Minibinder design against immunity protein 70

The starting design was a 68-residue minibinder, modelled with its strands and loops against immunity protein 70 of a polymorphic toxin system from Pseudomonadota. Nothing was measured for binding, and every structure and outcome described here was computed.

Target sequence: MGIGIQLGRVTDEIGSSDFLYAFFSTITGNLEPDGWGSRFPIIMKQFYTGCVQKSDAAAALSEMHVIRTELAEMPPAHAIWSLDDRAQRPPWGDDIAPEIDSLGTYFVTAHGRDLITLLIDVLEALQEGEDTSARIVDY

Starting binder sequence: EIYLSLAKIPGGKYLSLKLLEEDGVFRILEEKEIDEEEAKRIVEEYNKNVPEEEKVKSLFFFRRLPPQ

Predicted structure:
Amino acid sequence: MGIGIQLGRVTDEIGSSDFLYAFFSTITGNLEPDGWGSRFPIIMKQFYTGCVQKSDAAAALSEMHVIRTELAEMPPAHAIWSLDDRAQRPPWGDDIAPEIDSLGTYFVTAHGRDLITLLIDVLEALQEGEDTSARIVDY
Amino acid sequence: EIYLSLAKIPGGKYLSLKLLEEDGVFRILEEKEIDEEEAKRIVEEYNKNVPEEEKVKSLFFFRRLPPQ
């Protein structure tokens, strides 16, 4: 049971729903002092809970580039697994690659891809291709 | 086509969306913040109407409703 990102007929694996929520919680808790989606409404609201339309792809990319840049300046210890329980630890504990030294590369999919890069790649393909929306889905 | 979306949001709540899909474009028809008990009921109701291999297994999903 997993979560993926779907563009057209292709679904790329992300991980569990808890993993996805951890990524989005980390964005809000570190980068959004005014609350969920206050700085990144397209990523945090449209992408997380539905889909991003092709017409919003450029704005979504702009948000993701800021997210990447700012998370890359923060240590992995600043990861937030749940906004509802800041003491909660990731289920993998310390089992991360030793070269991961920032939140910019901390989130790695079940198949070993950098999550931020995957999201940016999908949004670029949405912007440039023929598909009308990108969606985060269960599969 | 009608879709349902359910996702966790802060405060122990869930965001429930109903969306209309026309030609690959999605438009929100309903948006509700609900508690976990209601989210579980939505999953149970959806799962009654789909085969075992299509059942959702968590409170995060994005699925097309079967036609009536």

The binder's first strand ran past the target's Tyr21, Tyr48 and Thr49, with binder Pro10 resting on target Trp36 and Leu83. In the third strand, binder Phe26 lay against target Cys51, Ser133 and Arg135. Binder Phe60 sat among the target's Ile3, Leu20, Tyr48 and Ile136, and the fourth strand followed the target strand from Arg135 to Asp138, where binder Arg63 formed a salt bridge. Each round mutated the best binder so far, called the baseline, and was compared with it.

Round 1 changed glycine 11 to alanine, and predicted affinity increased. This loop residue made a backbone hydrogen bond to target Asp84 both before and after, so the contacts did not explain the gain. Alanine is less flexible than glycine and may have steadied the loop. Ala11 entered the baseline.

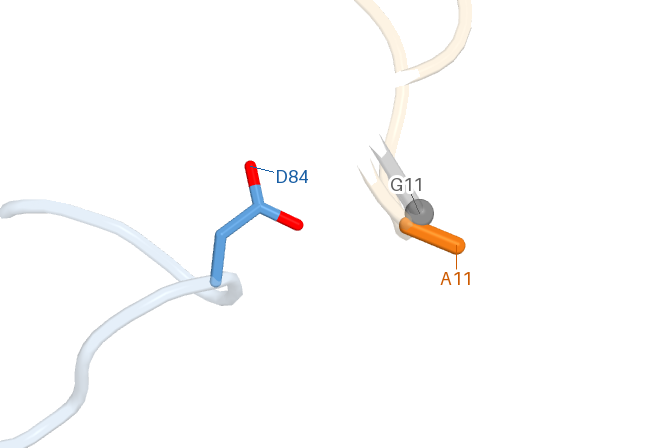
Glycine 11 to alanine beside target Asp84, with the old side chain in gray, the new one in orange and target residues in blue. Throughout, dashed lines are the polar contacts of just the one model drawn; a bond that most other predictions lack is treated as absent in the text.

Round 2 combined isoleucine 9 to glutamate, leucine 17 to lysine and phenylalanine 62 to asparagine, giving higher predicted affinity. Position 9 stayed at the fringe of the interface. In the second strand, Lys17 kept the leucine's contact with target Thr49 and added hydrogen bonds to the backbone of Lys45 and Thr49. In the fourth strand, Phe62 had lain against target Gly50, Arg135 and Val137. Asn62 kept the Val137 contact and a backbone bond to Asp138, while hydrogen-bonding to Arg135 and the backbone of Gly50 and Ile136. Polar groups seemed to suit this exposed target backbone, although the round could not apportion credit. All three mutations were kept.

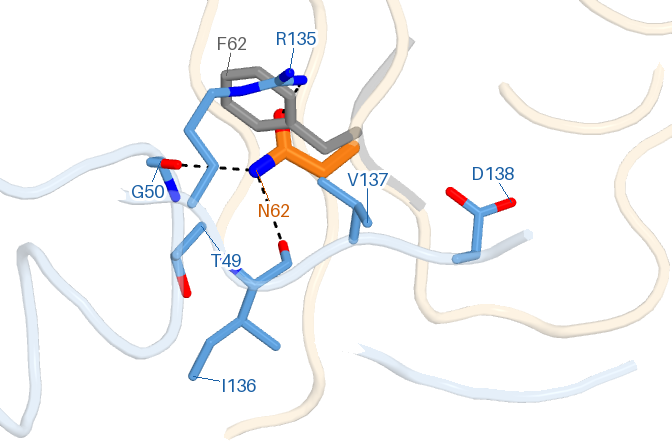
Phenylalanine 62 to asparagine, with target Thr49, Gly50 and Arg135 to Asp138.

In round 3, serine 5 to aspartate lowered predicted affinity. The first-strand residue retained its hydrogen bond to the backbone of target Gly50 and gained a salt bridge with Arg135. However, binder Asn62 lost its bond to Gly50 and its backbone bond to Arg135, and binder Ala7 came away from Thr49. The new charge may have disturbed a more useful arrangement nearby, and Ser5 stayed.

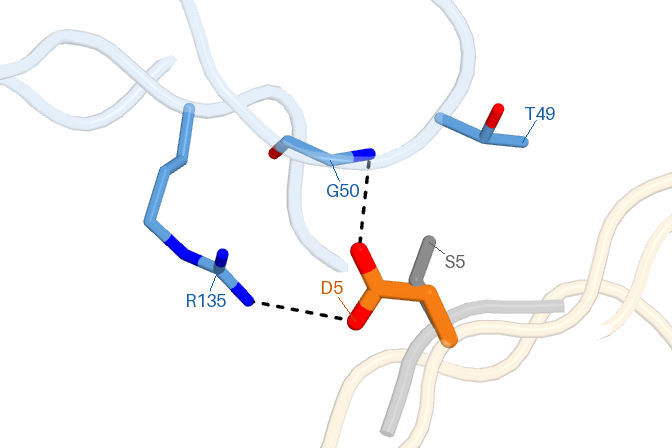
Serine 5 to aspartate, with target Thr49, Gly50 and Arg135.

Round 4 took glycine 12 to arginine, and predicted affinity fell sharply. Gly12 had only grazed target Asp84, and the variant could not be placed reliably on the target. The loop perhaps needed glycine's small size or unusual backbone angles. The mutation was dropped.

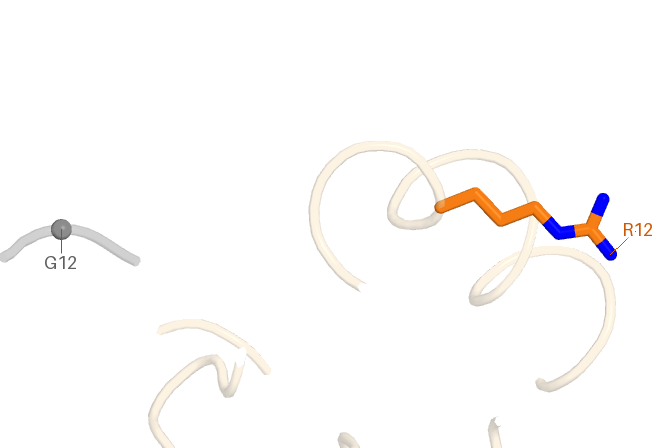
Glycine 12 to arginine, with the variant laid onto the earlier pose and no target residue near enough to draw.

Glutamate 9 to glutamine, phenylalanine 26 to leucine and asparagine 62 to glycine came together in round 5, where predicted affinity was much lower. No dependable complex emerged. Glycine could not supply the side-chain hydrogen bonds of Asn62, but the change at the fringe or the smaller residue over target Cys51 could also have contributed. None was kept.

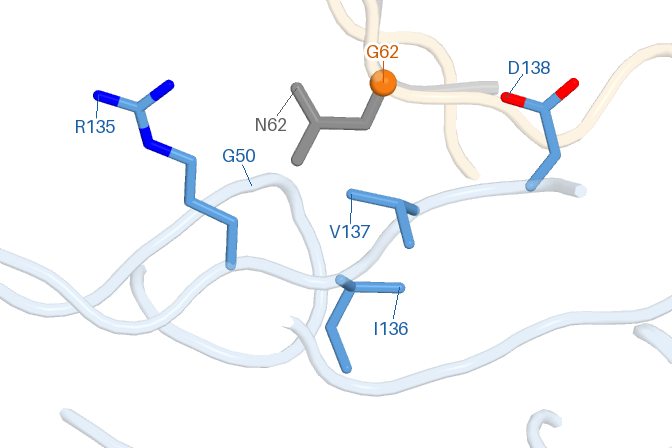
Asparagine 62 to glycine, with target Gly50 and Arg135 to Asp138.

Round 6 tested asparagine 62 to arginine alone, with a large decrease in predicted affinity. The binder's placement became uncertain. Asparagine's short amide had bridged the backbone of target Gly50 and Ile136, a fit that a long, positive side chain probably could not reproduce beside Arg135. Asn62 remained.

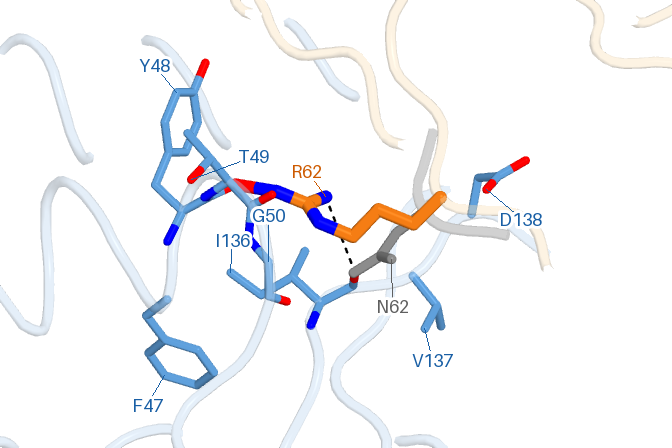
Asparagine 62 to arginine, with target Phe47 to Gly50 and Ile136 to Asp138.

With phenylalanine 26 to valine in round 7, predicted affinity increased. Valine kept the contact with target Cys51 and the backbone bond to Gln53, and leaned on Gln53 instead of Ser133. Binder Glu21 gained a hydrogen bond to Ser133 and a salt bridge with Arg135, and binder Leu19 reached Gly50, although binder Ser5, Gly24 and Asn62 each gave up a hydrogen bond. Valine suits strands, and removing the ring may have let its neighbours settle closer. This variant became the baseline.

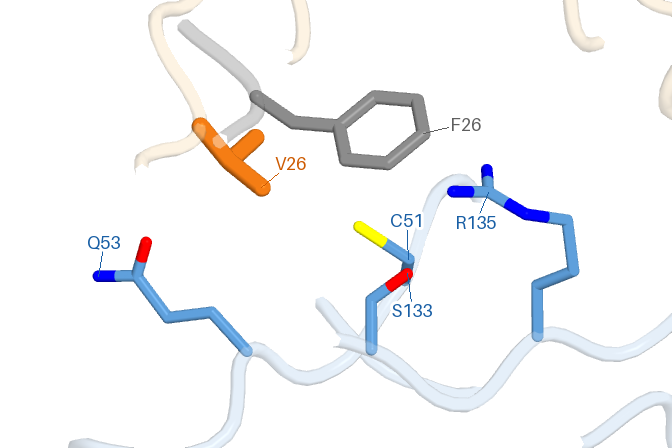
Phenylalanine 26 to valine, with target Cys51, Gln53, Ser133 and Arg135.

Round 8 changed leucine 15 to arginine, and predicted affinity was higher. Both side chains rested on target Thr49 from the second strand. Elsewhere, binder Glu9 came against Trp36 and binder Phe60 lost touch with Ser17. These shifts offered no clear explanation, though arginine can pack with its hydrocarbon stem while leaving its charged tip in water. Arg15 was carried forward.

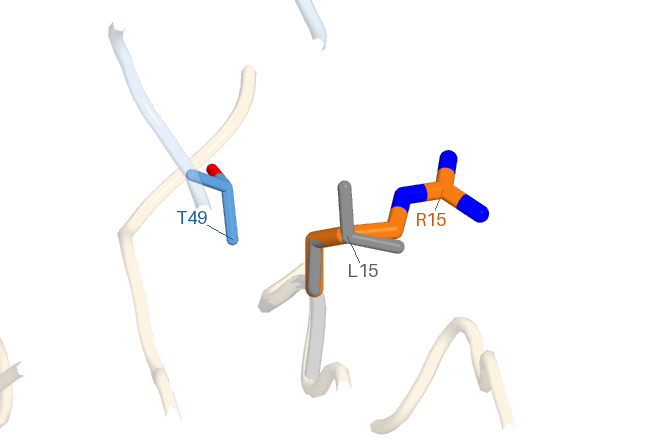
Leucine 15 to arginine, next to target Thr49.

Tyrosine 3 to phenylalanine, in round 9, left predicted affinity essentially unchanged. Either ring lay against target Arg135 from the first strand, suggesting that the hydroxyl added little. The baseline kept Tyr3.

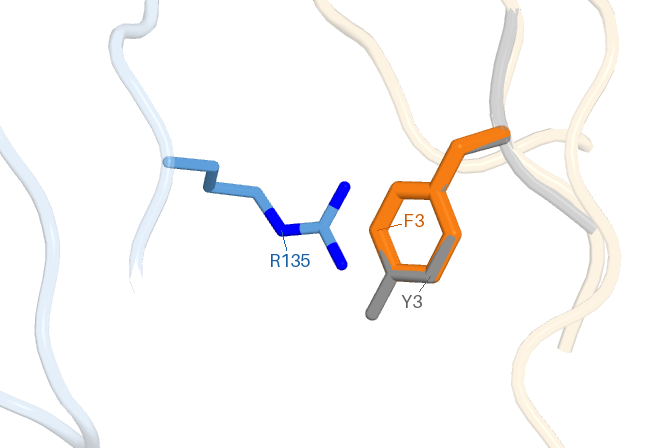
Tyrosine 3 to phenylalanine, next to target Arg135.

In round 10, phenylalanine 61 to tyrosine decreased predicted affinity. Phe61, in the fourth strand, had sat against target Asp138, whereas tyrosine made only glancing contact. The added hydroxyl may have been hard to accommodate without shifting the ring. Phe61 was retained.

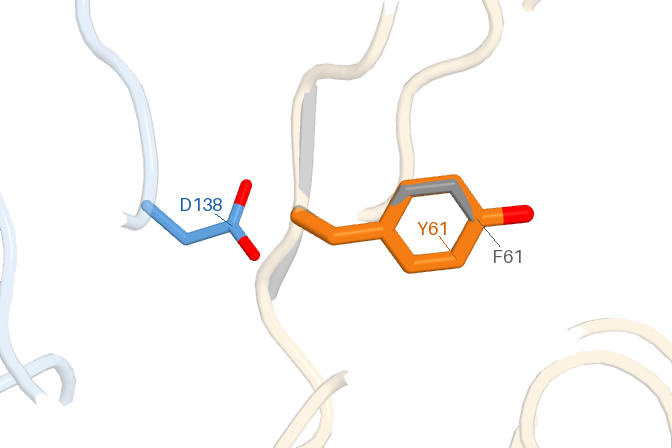
Phenylalanine 61 to tyrosine, next to target Asp138.

Round 11 brought lysine 8 to tyrosine, glutamate 21 to aspartate and valine 26 to tyrosine, and predicted affinity dropped steeply. Tyr8 preserved the contacts with target Tyr21 and Tyr48 but lacked the salt bridge that Lys8 had by then formed with Asp84. The shorter Asp21 still paired with target Arg135 but lost the hydrogen bonds to Thr132 and Ser133. Tyr26 touched the same residues as valine. The missing polar contacts were a plausible cause, though no single mutation could be blamed, and all were discarded.

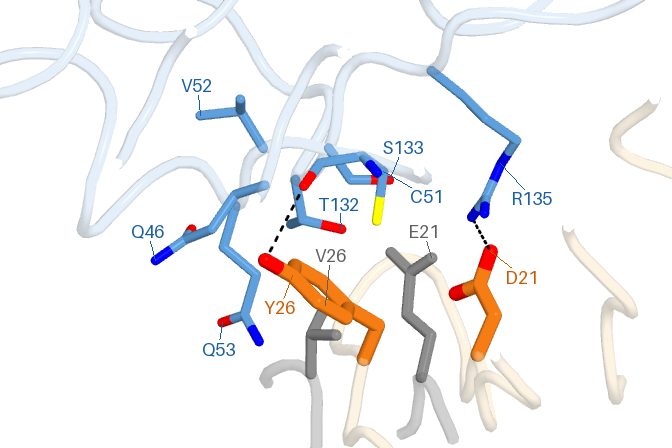
Valine 26 to tyrosine and glutamate 21 to aspartate, with target residues including Cys51, Gln53, Thr132, Ser133 and Arg135.

Round 12 changed proline 10 to methionine, for a far lower predicted affinity. Proline had nestled against target Trp36 and Leu83 at the end of the first strand, and the variant had no trustworthy pose. Hydrophobicity alone was apparently insufficient, so Pro10 stayed.

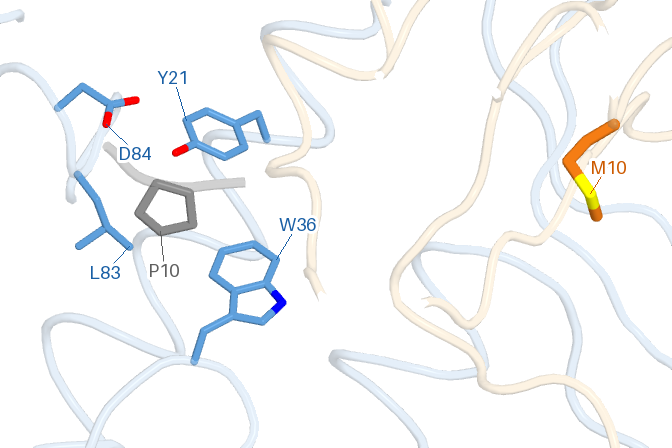
Proline 10 to methionine, laid onto the earlier pose, with target Tyr21, Trp36, Leu83 and Asp84.

Proline 10 to arginine followed in round 13, and predicted affinity decreased. Arginine lost the Trp36 contact and only brushed target Tyr21 and Leu83, while binder Ala11 moved against Asp84. Both replacements suggested that proline's compact, rigid ring mattered, although the contacts did not show why arginine cost less than methionine. The baseline was unchanged.

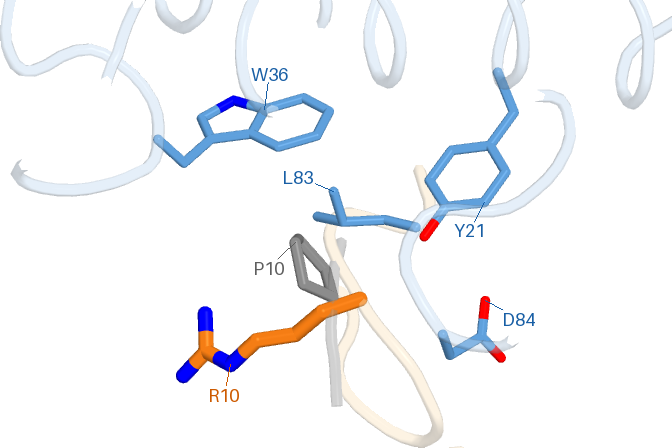
Proline 10 to arginine, with target Tyr21, Trp36, Leu83 and Asp84.

Round 14 returned asparagine 62 to phenylalanine, and predicted affinity was much lower. The ring again covered target Gly50, Arg135 and Val137 and the backbone bond to Asp138 survived, but the hydrogen bonds to the backbone of Gly50 and Ile136 disappeared. Binder Ala7 and Glu9 also lost their packing. This reversal isolated a mutation from round 2 and supported a preference for the small amide, which was kept.

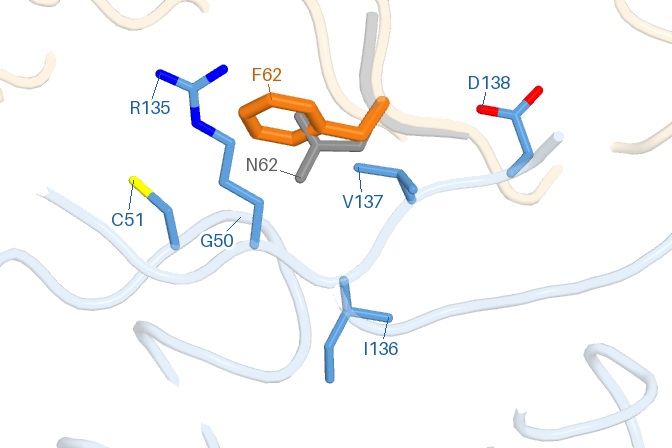
Asparagine 62 to phenylalanine, with target Gly50, Cys51 and Arg135 to Asp138.

Round 15 combined glutamate 9 to arginine, arginine 15 to proline and leucine 19 to phenylalanine, with a large fall in predicted affinity. The original residues had touched target Trp36, Thr49 and Gly50, respectively, and the variant found no reliable placement. Proline can disrupt a strand, and phenylalanine may have crowded Gly50, but these effects were inseparable from the charge reversal at position 9. The set was rejected.

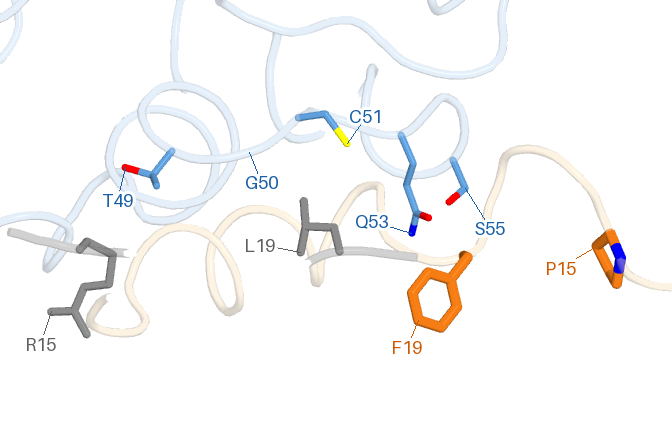
Leucine 19 to phenylalanine and arginine 15 to proline, laid onto the earlier pose, with target Thr49, Gly50, Cys51, Gln53 and Ser55.

In round 16, phenylalanine 61 to lysine greatly decreased predicted affinity. Where the ring had rested on target Asp138, lysine lay against Tyr48, Ile136 and Val137 and hydrogen-bonded to the backbone of Tyr48 and Asp138. Meanwhile, binder Glu9 left Trp36 and binder Glu21 lost its bond to Thr132. The new contacts may have come at the cost of rearranging the strand and putting a charge among nonpolar side chains. Phe61 stayed, having outperformed both more polar replacements.

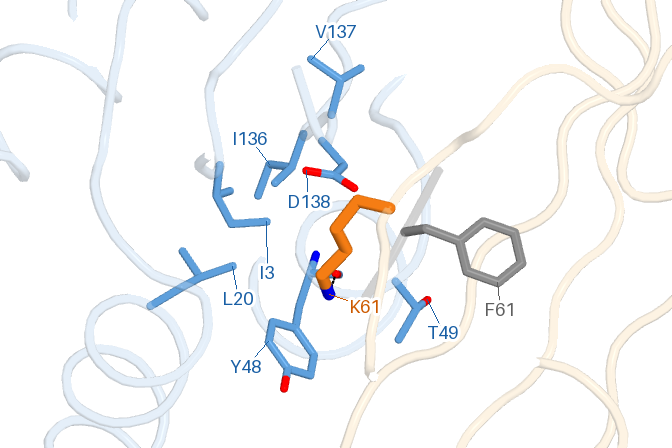
Phenylalanine 61 to lysine, with target Ile3, Leu20, Tyr48, Thr49 and Ile136 to Asp138.

Glutamate 9 to aspartate, glycine 12 to isoleucine and glutamate 21 to aspartate made up round 17, and predicted affinity was far lower. The model could not settle on a pose. Shortening the acids may have weakened contact with target Trp36, Thr132 and Ser133, and a bulky residue at position 12 echoed round 4. The cause remained unresolved, and none was adopted.

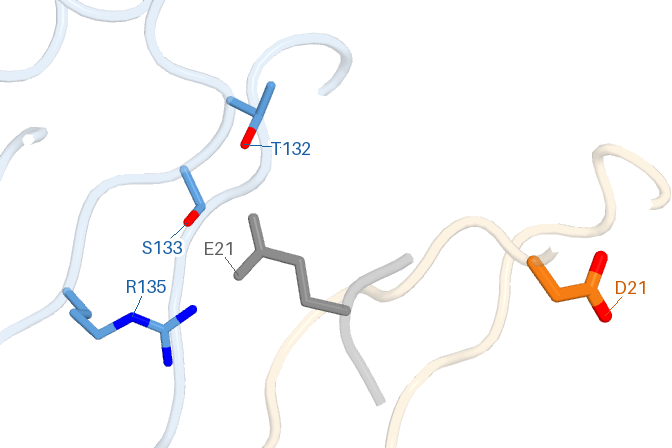
Glutamate 21 to aspartate, laid onto the earlier pose, with target Thr132, Ser133 and Arg135.

Round 18 changed glycine 24 to serine, and predicted affinity decreased sharply. Glycine had only skimmed target Gln53 and Thr132. Ser24 formed a backbone hydrogen bond to Thr132, but binder Glu9 and Phe60 lost contact with Trp36 and Val137, respectively. The loop may have relied on a conformation that glycine adopts more easily, and Gly24 was retained.

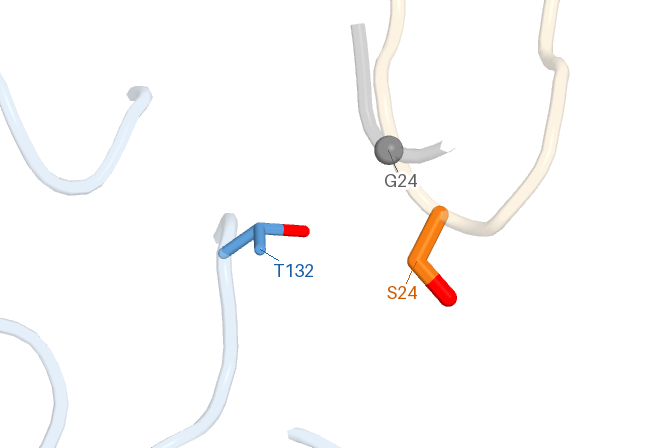
Glycine 24 to serine beside target Thr132, with the old binder laid onto the new pose.

The best design overall was the baseline from round 8, carrying Glu9, Ala11, Arg15, Lys17, Val26 and Asn62. Its predicted affinity was far higher than that of the start, and its interface was modelled with confidence.

Final binder sequence: EIYLSLAKEPAGKYRSKKLLEEDGVVRILEEKEIDEEEAKRIVEEYNKNVPEEEKVKSLFFNRRLPPQ

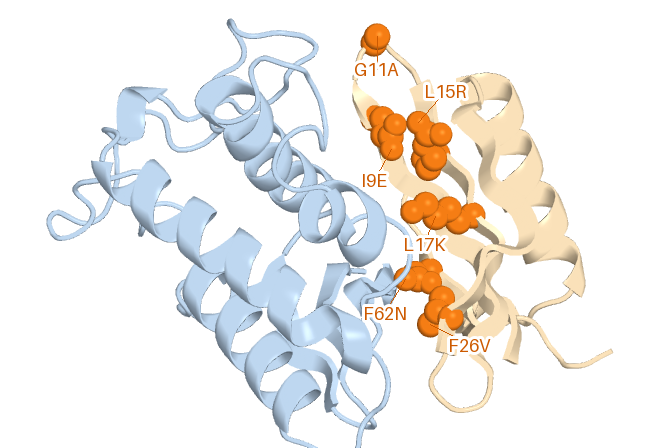
The whole final complex, with the target in pale blue, the binder in pale orange and side chains that differ from the start as orange spheres.

Against this target, the predictions favored a short amide at binder position 62 to bond with the backbone of Gly50 and Ile136, flanked by Phe61 and Arg63 at target Asp138. They also favored a compact valine at 26 over target Cys51 and Gln53, proline at 10 against Trp36 and Leu83, alanine at 11 beside Asp84, and arginine at 15 on Thr49. Either aromatic ring served at position 3 against Arg135.

Other binder residues carried contacts but were never tested alone. Phe60 filled the nonpolar patch around target Ile3, Leu20 and Ile136, Lys8 paired with Asp84, Lys17 reached the backbone of Lys45 and Thr49, and Glu21 spanned Thr132, Ser133 and Arg135.

The predictions argued against replacing the loop glycines at 12 and 24 or the proline at 10, and against aspartate at 5, more polar residues at 61 and large side chains at 62. A new hydrogen bond or salt bridge did not reliably raise predicted affinity when established contacts were lost with it.